# Mutating a minibinder against PagR

The target is the transcriptional repressor PagR from Bacteroidota.

Target sequence: MEFTKLDIKEQKIDKTQFEEAAYMLKALANEIRLSVISLLSNEKEKSVSELMEIIDCEQSLLSYHLTDMRAKGILNCRRSGKNCFYSIKNAKVIQMLSCIVDCN

Starting binder sequence: SPFVRRVFRRAKPAIIRILKGAPDGSESALLKAALLSQFMIDLALNEPDPKEYLELVRSILEDVREEVKDRPAAVELIDESIARAEKELAN

Here is the predicted structure of the unmutated complex.
Amino acid sequence: MEFTKLDIKEQKIDKTQFEEAAYMLKALANEIRLSVISLLSNEKEKSVSELMEIIDCEQSLLSYHLTDMRAKGILNCRRSGKNCFYSIKNAKVIQMLSCIVDCN
Amino acid sequence: SPFVRRVFRRAKPAIIRILKGAPDGSESALLKAALLSQFMIDLALNEPDPKEYLELVRSILEDVREEVKDRPAAVELIDESIARAEKELAN
Repeated sequence: MEFTKLDIKEQKIDKTQFEEAAYMLKALANEIRLSVISLLSNEKEKSVSELMEIIDCEQSLLSYHLTDMRAKGILNCRRSGKNCFYSIKNAKVIQMLSCIVDCN
Repeated sequence: SPFVRRVFRRAKPAIIRILKGAPDGSESALLKAALLSQFMIDLALNEPDPKEYLELVRSILEDVREEVKDRPAAVELIDESIARAEKELAN
């Protein structure tokens, strides 16, 4: 008898969704990255310069985090002239975090 | 880290609200609670002194367990998460 009465230890049907969400959340388990997500949750799109006005870190370190989050499918980047504007790509995972991430 | 402690302080009531806001055994609620529990563990592991934060995560999960003790599926999930935190503390 296969688990039509789904046991939480054997989350077979939703395993792919769990693994994708866990992958993204593991990448977000970082203070700088959470700060970025918090800021982008409040306003949908920000440039690197706008993020740096609030996040106290070196531009090279912030750019590393933004580039890695984009490569991992967490963020989108829209080019406009010389600027790159970052936004959240997968809002469903980020919405779960919104109640616990605080930019204050 | 004051930031990490603030995240943990908000995560406890969020997990309780998720588990209590749905029927016990709701796959969606259990998945969300599992993900937030694992998120706290991962955040603790990224701290320079992870032991202190892992102990805090375990304490938070024990508080959640007490709040949902009448919900067998929720208790089972939380016990699995406590076991994961304890495994990391043993390392």

Every structure and binding outcome here is predicted, and none has been measured.

## Mutant 1

We mutate binder leucine 35 to phenylalanine and glutamate 80 to aspartate. Leu35, on helix 2, nestles among target Phe18, Ala21, Ala22, Leu25 and Met96, while Glu80, on helix 4, has no lasting contact. This mutant is predicted to bind more weakly than the start, which remains the working design.

Phe35 loses target Ala22, Asp80 grazes target Glu2 and Lys5, and binder Arg10 loses its salt bridge to target Asp102. The ring may fit leucine's hollow poorly, though the mutations are not separated.

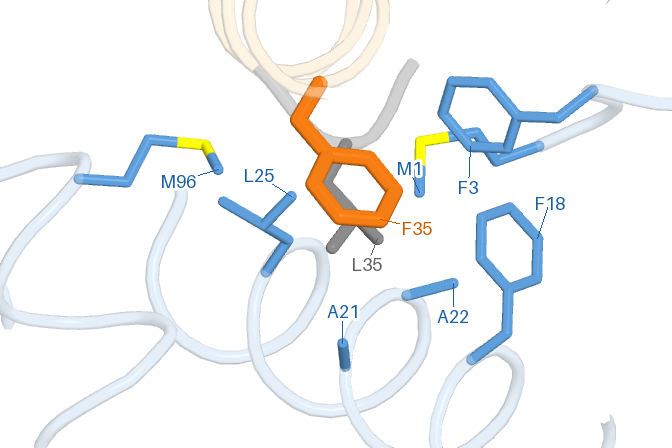
Leucine 35 to phenylalanine, with the old side chain gray, the new one orange, and target residues including Phe18, Ala22 and Leu25 blue. Only one of the repeated predictions is pictured each time, with dashes for its possible hydrogen bonds; the discussion ignores those that don't recur across predictions.

## Mutant 2

Next come leucine 35 to alanine and leucine 36 to phenylalanine. Leu35 fills that hydrophobic hollow, and Leu36 leans on target Met96. The pair seems to hurt predicted binding.

The binder shifts: Ala35 only brushes target Leu25, Phe36 meets target Ile100, and binder Phe39 loses target Leu28 and Leu97. An underfilled hollow is a plausible cause, but the new ring could contribute.

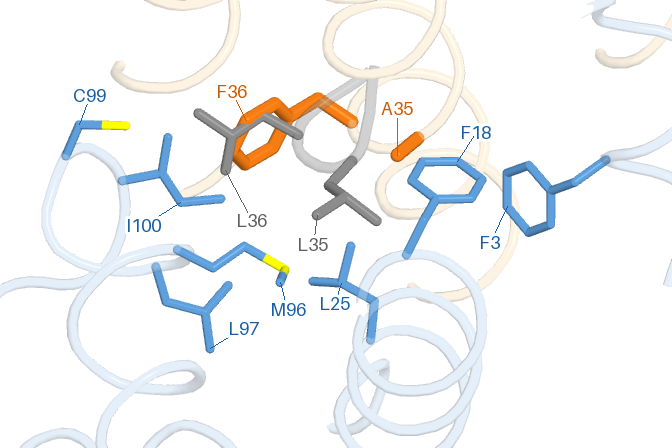
Leucine 35 to alanine and leucine 36 to phenylalanine, near target Phe18, Leu25, Met96 and Ile100.

## Mutant 3

Here we take arginine 6 to histidine and leucine 30 to tyrosine. Arg6, on helix 1, lies against target Asp102, while Leu30, on helix 2, has no regular partner on PagR. The mutant matches the working design in predicted binding and is set aside.

His6 skims target Cys103 and Tyr30 gains nothing, suggesting that neither original side chain matters much.

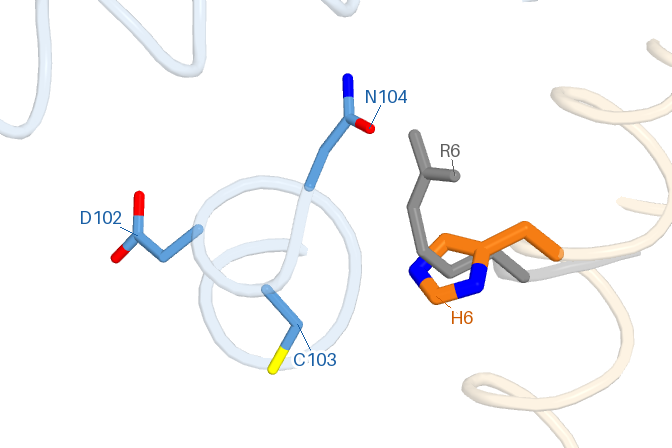
Arginine 6 to histidine, beside target Asp102, Cys103 and Asn104.

## Mutant 4

We change arginine 17 to serine on helix 1 and serine 28 to asparagine on helix 2. Arg17 just reaches target Cys99, and Ser28 has no persistent contact. This is a stronger predicted binder and becomes the working design.

The binder settles differently, with Ser17 free of the target and Asn28 lightly touching target Asp7, Gln11 and Ile13. The repositioning may matter more than these faint contacts, and neither mutation can be credited alone.

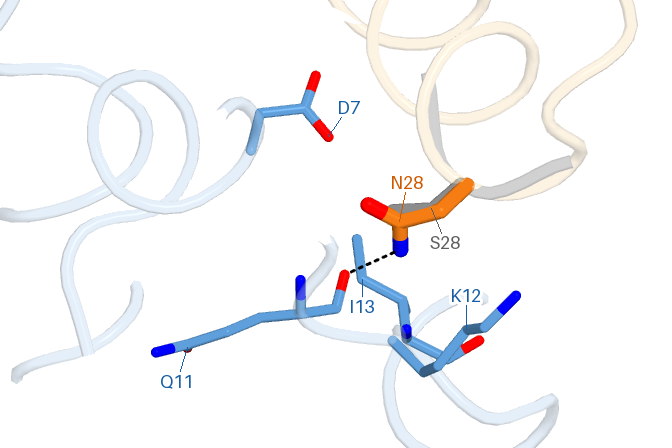
Serine 28 to asparagine, with the old binder superposed on the new pose, near target Asp7, Gln11, Lys12 and Ile13.

## Mutant 5

Phenylalanine 8 to leucine alters a helix 1 residue with no consistent target contact. The mutation seems to help predicted binding, so it joins the working design.

Leu8 also stays off the interface, but binder Phe3 trades target Glu31 for Ser35, and binder Val4 picks up Glu31. The smaller side chain may act indirectly, adjusting how helix 1 sits.

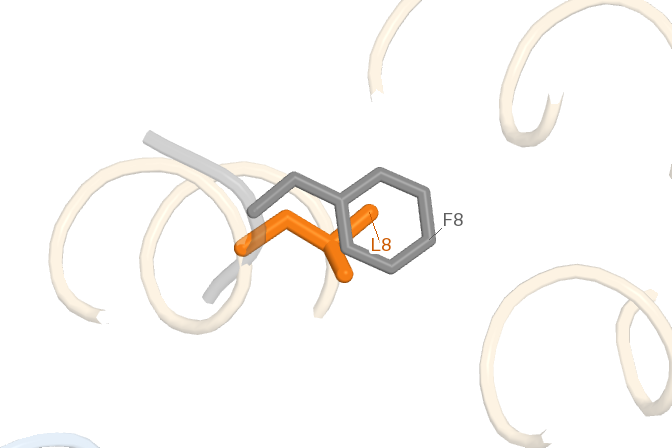
Phenylalanine 8 to leucine, with no target residue near enough to draw.

## Mutant 6

We mutate arginine 10 to asparagine on helix 1, where the arginine now rests on target Ile100. Predicted binding is level with the working design, which keeps Arg10.

Asn10 contacts target Ile100 and Cys103 and hydrogen bonds to their backbone. A short amide suits exposed backbone, but these bonds may only repay the cost of displacing water.

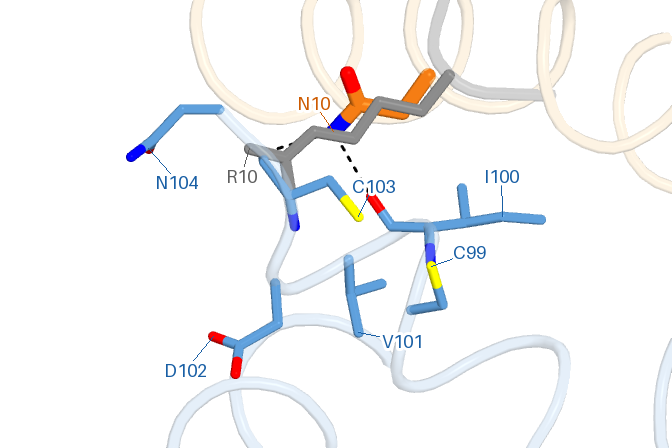
Arginine 10 to asparagine, along target Cys99 through Asn104.

## Mutant 7

Lysine 32 to asparagine shortens a helix 2 side chain that grazes target Lys12. The result is a comparable predicted binder, and Lys32 stays.

Asn32 lies against target Ile8, apparently exchanging one modest contact for another.

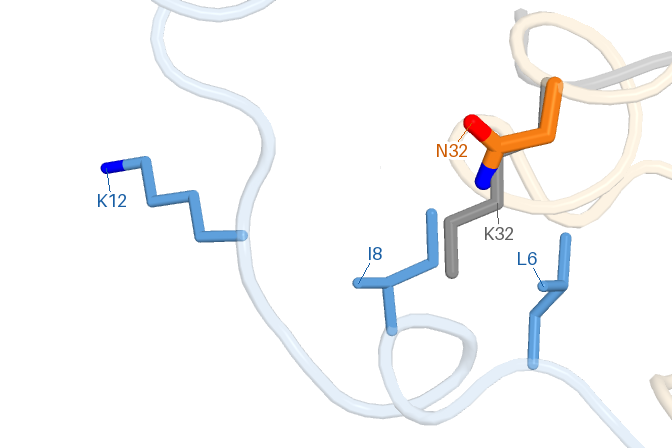
Lysine 32 to asparagine, near target Leu6, Ile8 and Lys12.

## Mutant 8

Proline 2 to arginine falls at the start of helix 1, where the proline does not engage PagR. It seems to do nothing for predicted binding and is dropped.

Arg2 finds no partner either. Binder Leu31 gains contact with target Ile13, with no evident benefit.

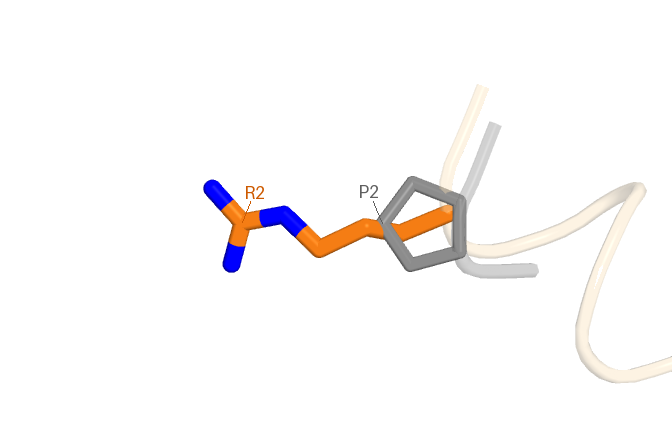
Proline 2 to arginine, with no target residue within drawing range.

## Mutant 9

We pair phenylalanine 3 to glutamate with asparagine 28 to glutamate. Phe3, on helix 1, covers target Leu34, Ser35 and Ser38, and Asn28 now sits against target Lys12. The mutant underperforms the working design in predicted binding.

Glu3 only brushes target Glu31, and Glu28 skims target Ile13 and Phe18. I suspect position 3, where a well-seated ring gives way to a carboxylate near another acid, although this pair cannot establish that.

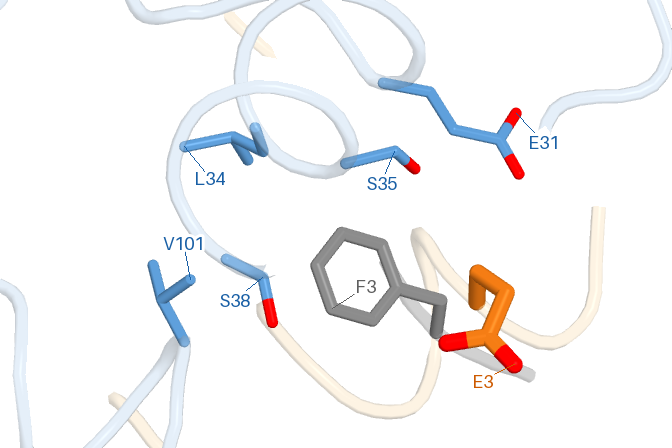
Phenylalanine 3 to glutamate, near target Glu31, Leu34, Ser35 and Ser38.

## Mutant 10

Now we try leucine 35 to valine alone. The leucine contacts target Phe18, Ala21, Ala22 and Leu25. The valine mutant is a weaker predicted binder than the working design.

Val35 keeps target Ala22 and Leu25 but loses Phe18 and Ala21. Together with the phenylalanine and alanine mutants, this suggests that the hollow needs leucine's reach and shape as well as its hydrophobicity.

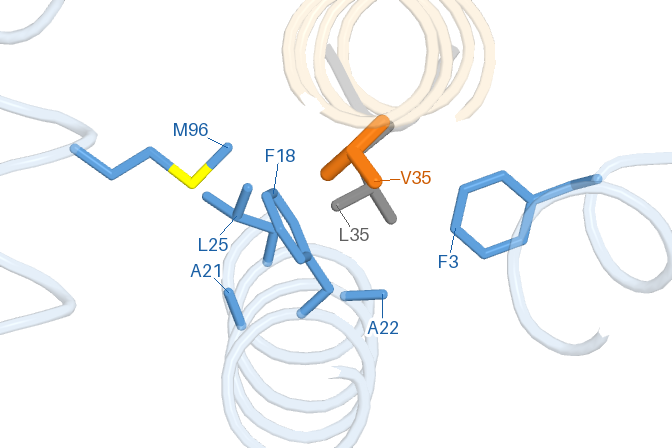
Leucine 35 to valine, among target Phe18, Ala21, Ala22 and Leu25.

## Mutant 11

Valine 7 to phenylalanine enlarges a helix 1 residue in light contact with target Leu34, Ile100 and Val101. The change appears to hurt modelled binding, so Val7 stays.

Phe7 presses on those residues and on target Leu97. Binder Phe3 regains target Glu31, while binder Arg10 leaves target Ile100 and hydrogen bonds to the backbone of Val101. The added contacts do not explain the loss, though the ring may crowd the interface.

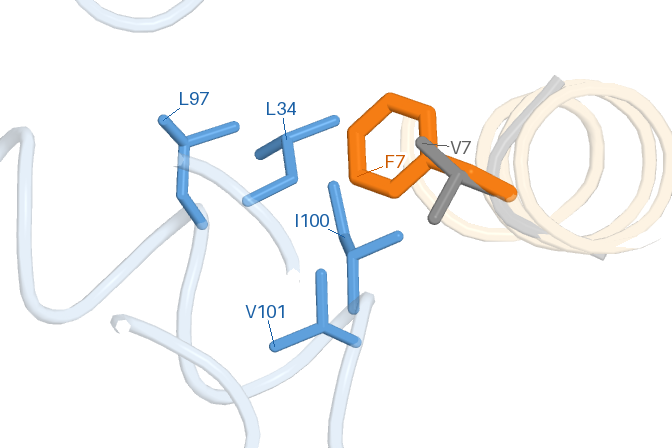
Valine 7 to phenylalanine, with target Leu34, Leu97, Ile100 and Val101.

## Mutant 12

One helical turn along, we mutate alanine 11 to leucine. Ala11 only just reaches target Ile100. The mutant is predicted to bind as well as the working design and is not kept.

Leu11 makes fuller contact with that isoleucine, so there seems to be room here but little reward for filling it.

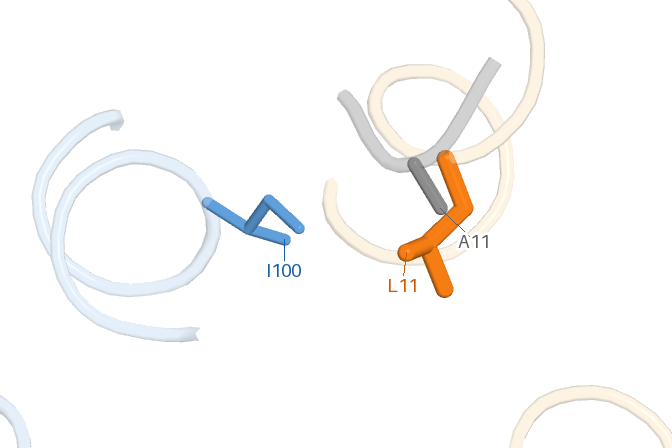
Alanine 11 to leucine, beside target Ile100.

## Mutant 13

On helix 2 we combine lysine 32 to glutamine with phenylalanine 39 to valine. Lys32 grazes target Lys12, while Phe39 sits among target Leu25, Ala29, Leu34 and Leu97. This is a far weaker predicted binder than the working design.

The complex cannot be modelled reliably, leaving no new contacts to read. Since position 32 tolerates asparagine, the likelier cause is removing a large ring from the middle of the hydrophobic interface.

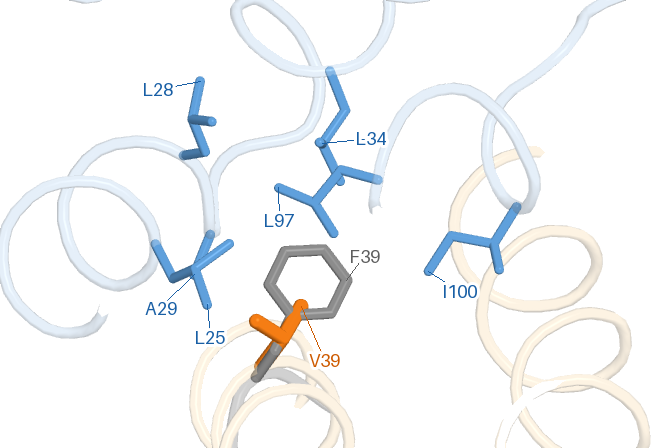
Phenylalanine 39 to valine, with target Leu25, Leu28, Ala29, Leu34, Leu97 and Ile100.

## Mutant 14

We take alanine 11 to arginine and glutamate 47 to asparagine. Ala11 brushes target Ile100, and Glu47, in the loop after helix 2, lies near the similarly charged target Glu31. Together they seem to leave predicted binding unchanged, and neither is kept.

Arg11 rests on target Ile100 and hydrogen bonds to its backbone, while Asn47 skims target Glu31. Binder Arg10 swaps Ile100 for a salt bridge with target Asp102, and binder Phe39 loses target Leu97. Gains and losses may cancel.

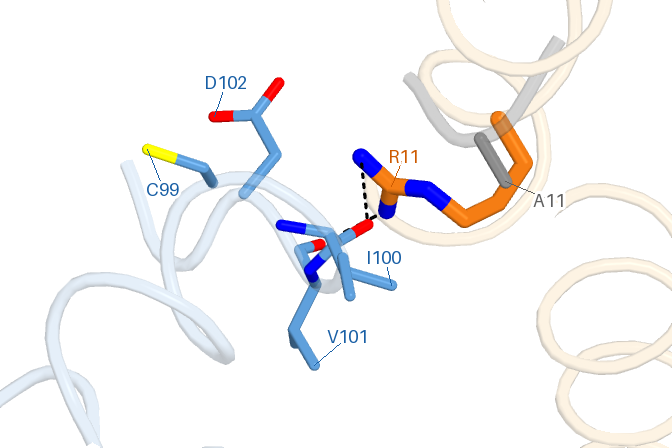
Alanine 11 to arginine, along target Cys99 through Asp102.

## Mutant 15

This mutant joins arginine 10 to asparagine with glutamate 47 to methionine. Arg10 lies on target Ile100, and Glu47 is close to target Glu31. It outperforms the working design in predicted binding, and both mutations are carried forward.

Asn10 keeps the Ile100 contact and again hydrogen bonds to the backbone of target Ile100 and Cys103, while Met47 lies against Glu31. Asn10 alone makes no difference, which points to Met47 or the combination. Methionine probably helps by adding packing as well as removing repulsion, whereas Asn47 offers little packing.

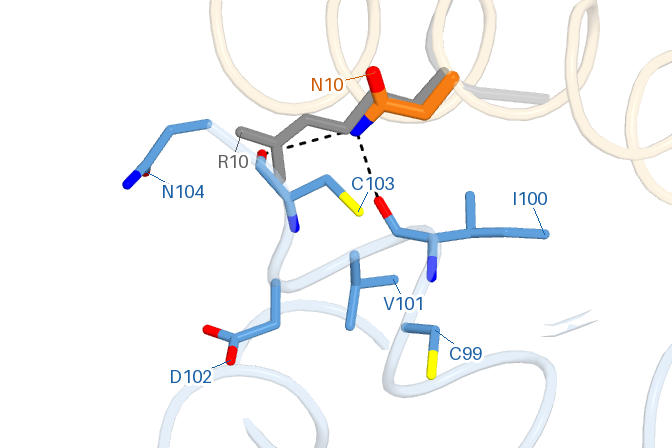
Arginine 10 to asparagine, near target residues including Ile100 and Cys103.

## Mutant 16

We mutate aspartate 49 to proline in the loop and serine 81 to alanine on helix 4. Neither original residue holds a target contact. The predicted binder is comparable to the working design, which stands.

Both replacements also stay clear of PagR, so any stiffening of the loop or helix apparently does little for the interface.

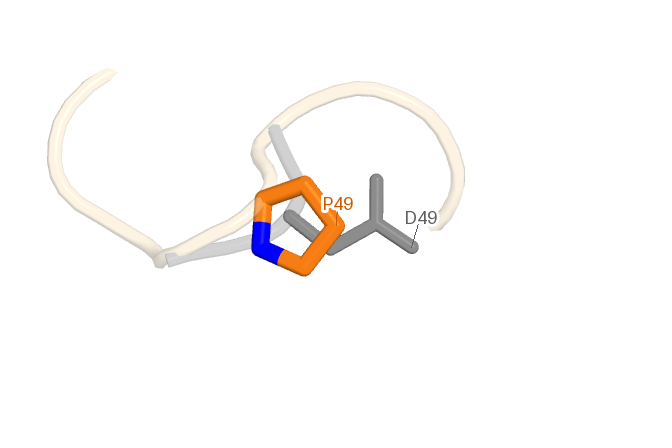
Aspartate 49 to proline, with no target residue close enough to show.

## Mutant 17

Now asparagine 28 to glutamate comes alone. In the working design, Asn28 hydrogen bonds to the backbone of target Gln11 and leans on Lys12. The change seems neutral for predicted binding and is not adopted.

The binder shifts, and Glu28 has no lasting contact. The Asn28 interactions therefore look dispensable, which supports blaming the loss of Phe3 in mutant 9, although the backgrounds differ.

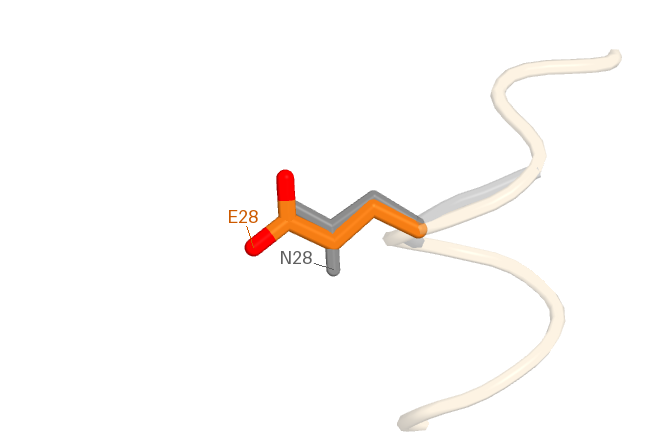
Asparagine 28 to glutamate, with the old binder superposed on the new pose and no target residue near enough to draw.

## Mutant 18

We change lysine 32 to glycine and leucine 43 to methionine, both on helix 2. Lys32 now lies across target Ile8 and Ile13, and Leu43 meets target Ala29, Asn30 and Leu34. The mutant falls short of the working design in predicted binding.

Met43 keeps leucine's partners, whereas Gly32 loses lysine's. Glycine may both remove packing and loosen the helix, though a poorer methionine fit cannot be excluded.

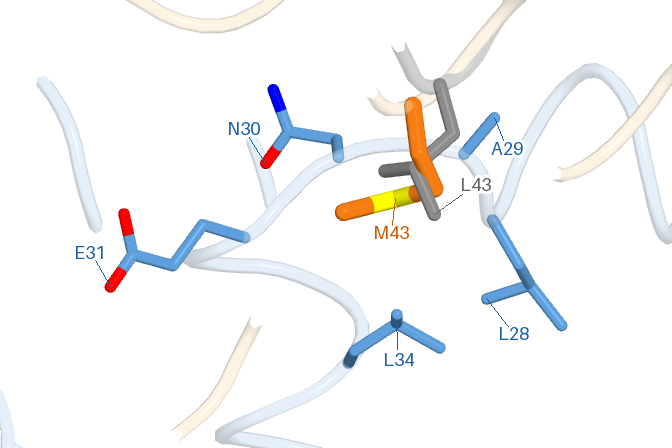
Leucine 43 to methionine, near target Ala29, Asn30 and Leu34.

## Mutant 19

Leucine 77 to arginine alters a helix 4 position with no regular target contact. The mutant matches the working design in predicted binding, and Leu77 stays.

Arg77 does not engage PagR either, which probably explains the indifference.

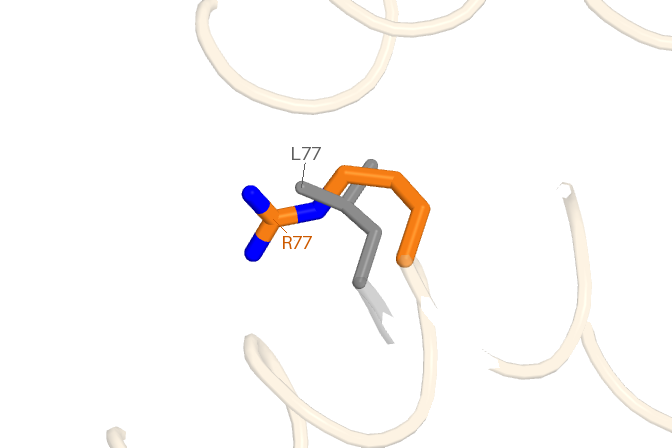
Leucine 77 to arginine, with no target residue close enough to appear.

## The final design and what PagR asks of a binder

The best design is mutant 15, predicted to bind far better than the start. It carries phenylalanine 8 to leucine, arginine 10 to asparagine, arginine 17 to serine, serine 28 to asparagine and glutamate 47 to methionine.

Final binder sequence: SPFVRRVLRNAKPAIISILKGAPDGSENALLKAALLSQFMIDLALNMPDPKEYLELVRSILEDVREEVKDRPAAVELIDESIARAEKELAN

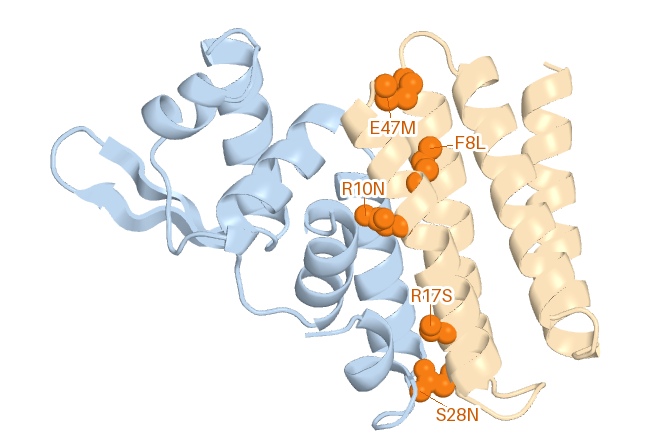
The final complex, with the target pale blue, the binder pale orange and side chains that differ from the start as orange spheres.

The predictions favor a closely fitted hydrophobic face on binder helix 2. Leucine suits position 35, against target Phe18, Ala21, Ala22 and Leu25, and phenylalanine appears important at 39, against target Leu25, Ala29, Leu34 and Leu97. Binder Leu31, Leu36 and Leu43 extend this face. Alongside it, binder Asp42 forms a salt bridge with target Lys26, and binder Asn46 hydrogen bonds to the backbone of target Ala29, though neither is tested by mutation.

On helix 1, the favored arrangement has Phe3 over target Leu34, Ser35 and Ser38, a compact valine at 7, and leucine rather than phenylalanine at 8, off the interface. Near target Glu31, the models prefer an uncharged side chain that can pack, such as binder Met47, here accompanied by Asn10 bonding to the target's C-terminal backbone.

The predictions argue against resizing Leu35 or putting a ring at 7 and, from paired mutations, against shrinking Phe39, placing an acid at 3 or introducing glycine at 32. They favor preserving the fit of the hydrophobic core over simply adding contacts around it.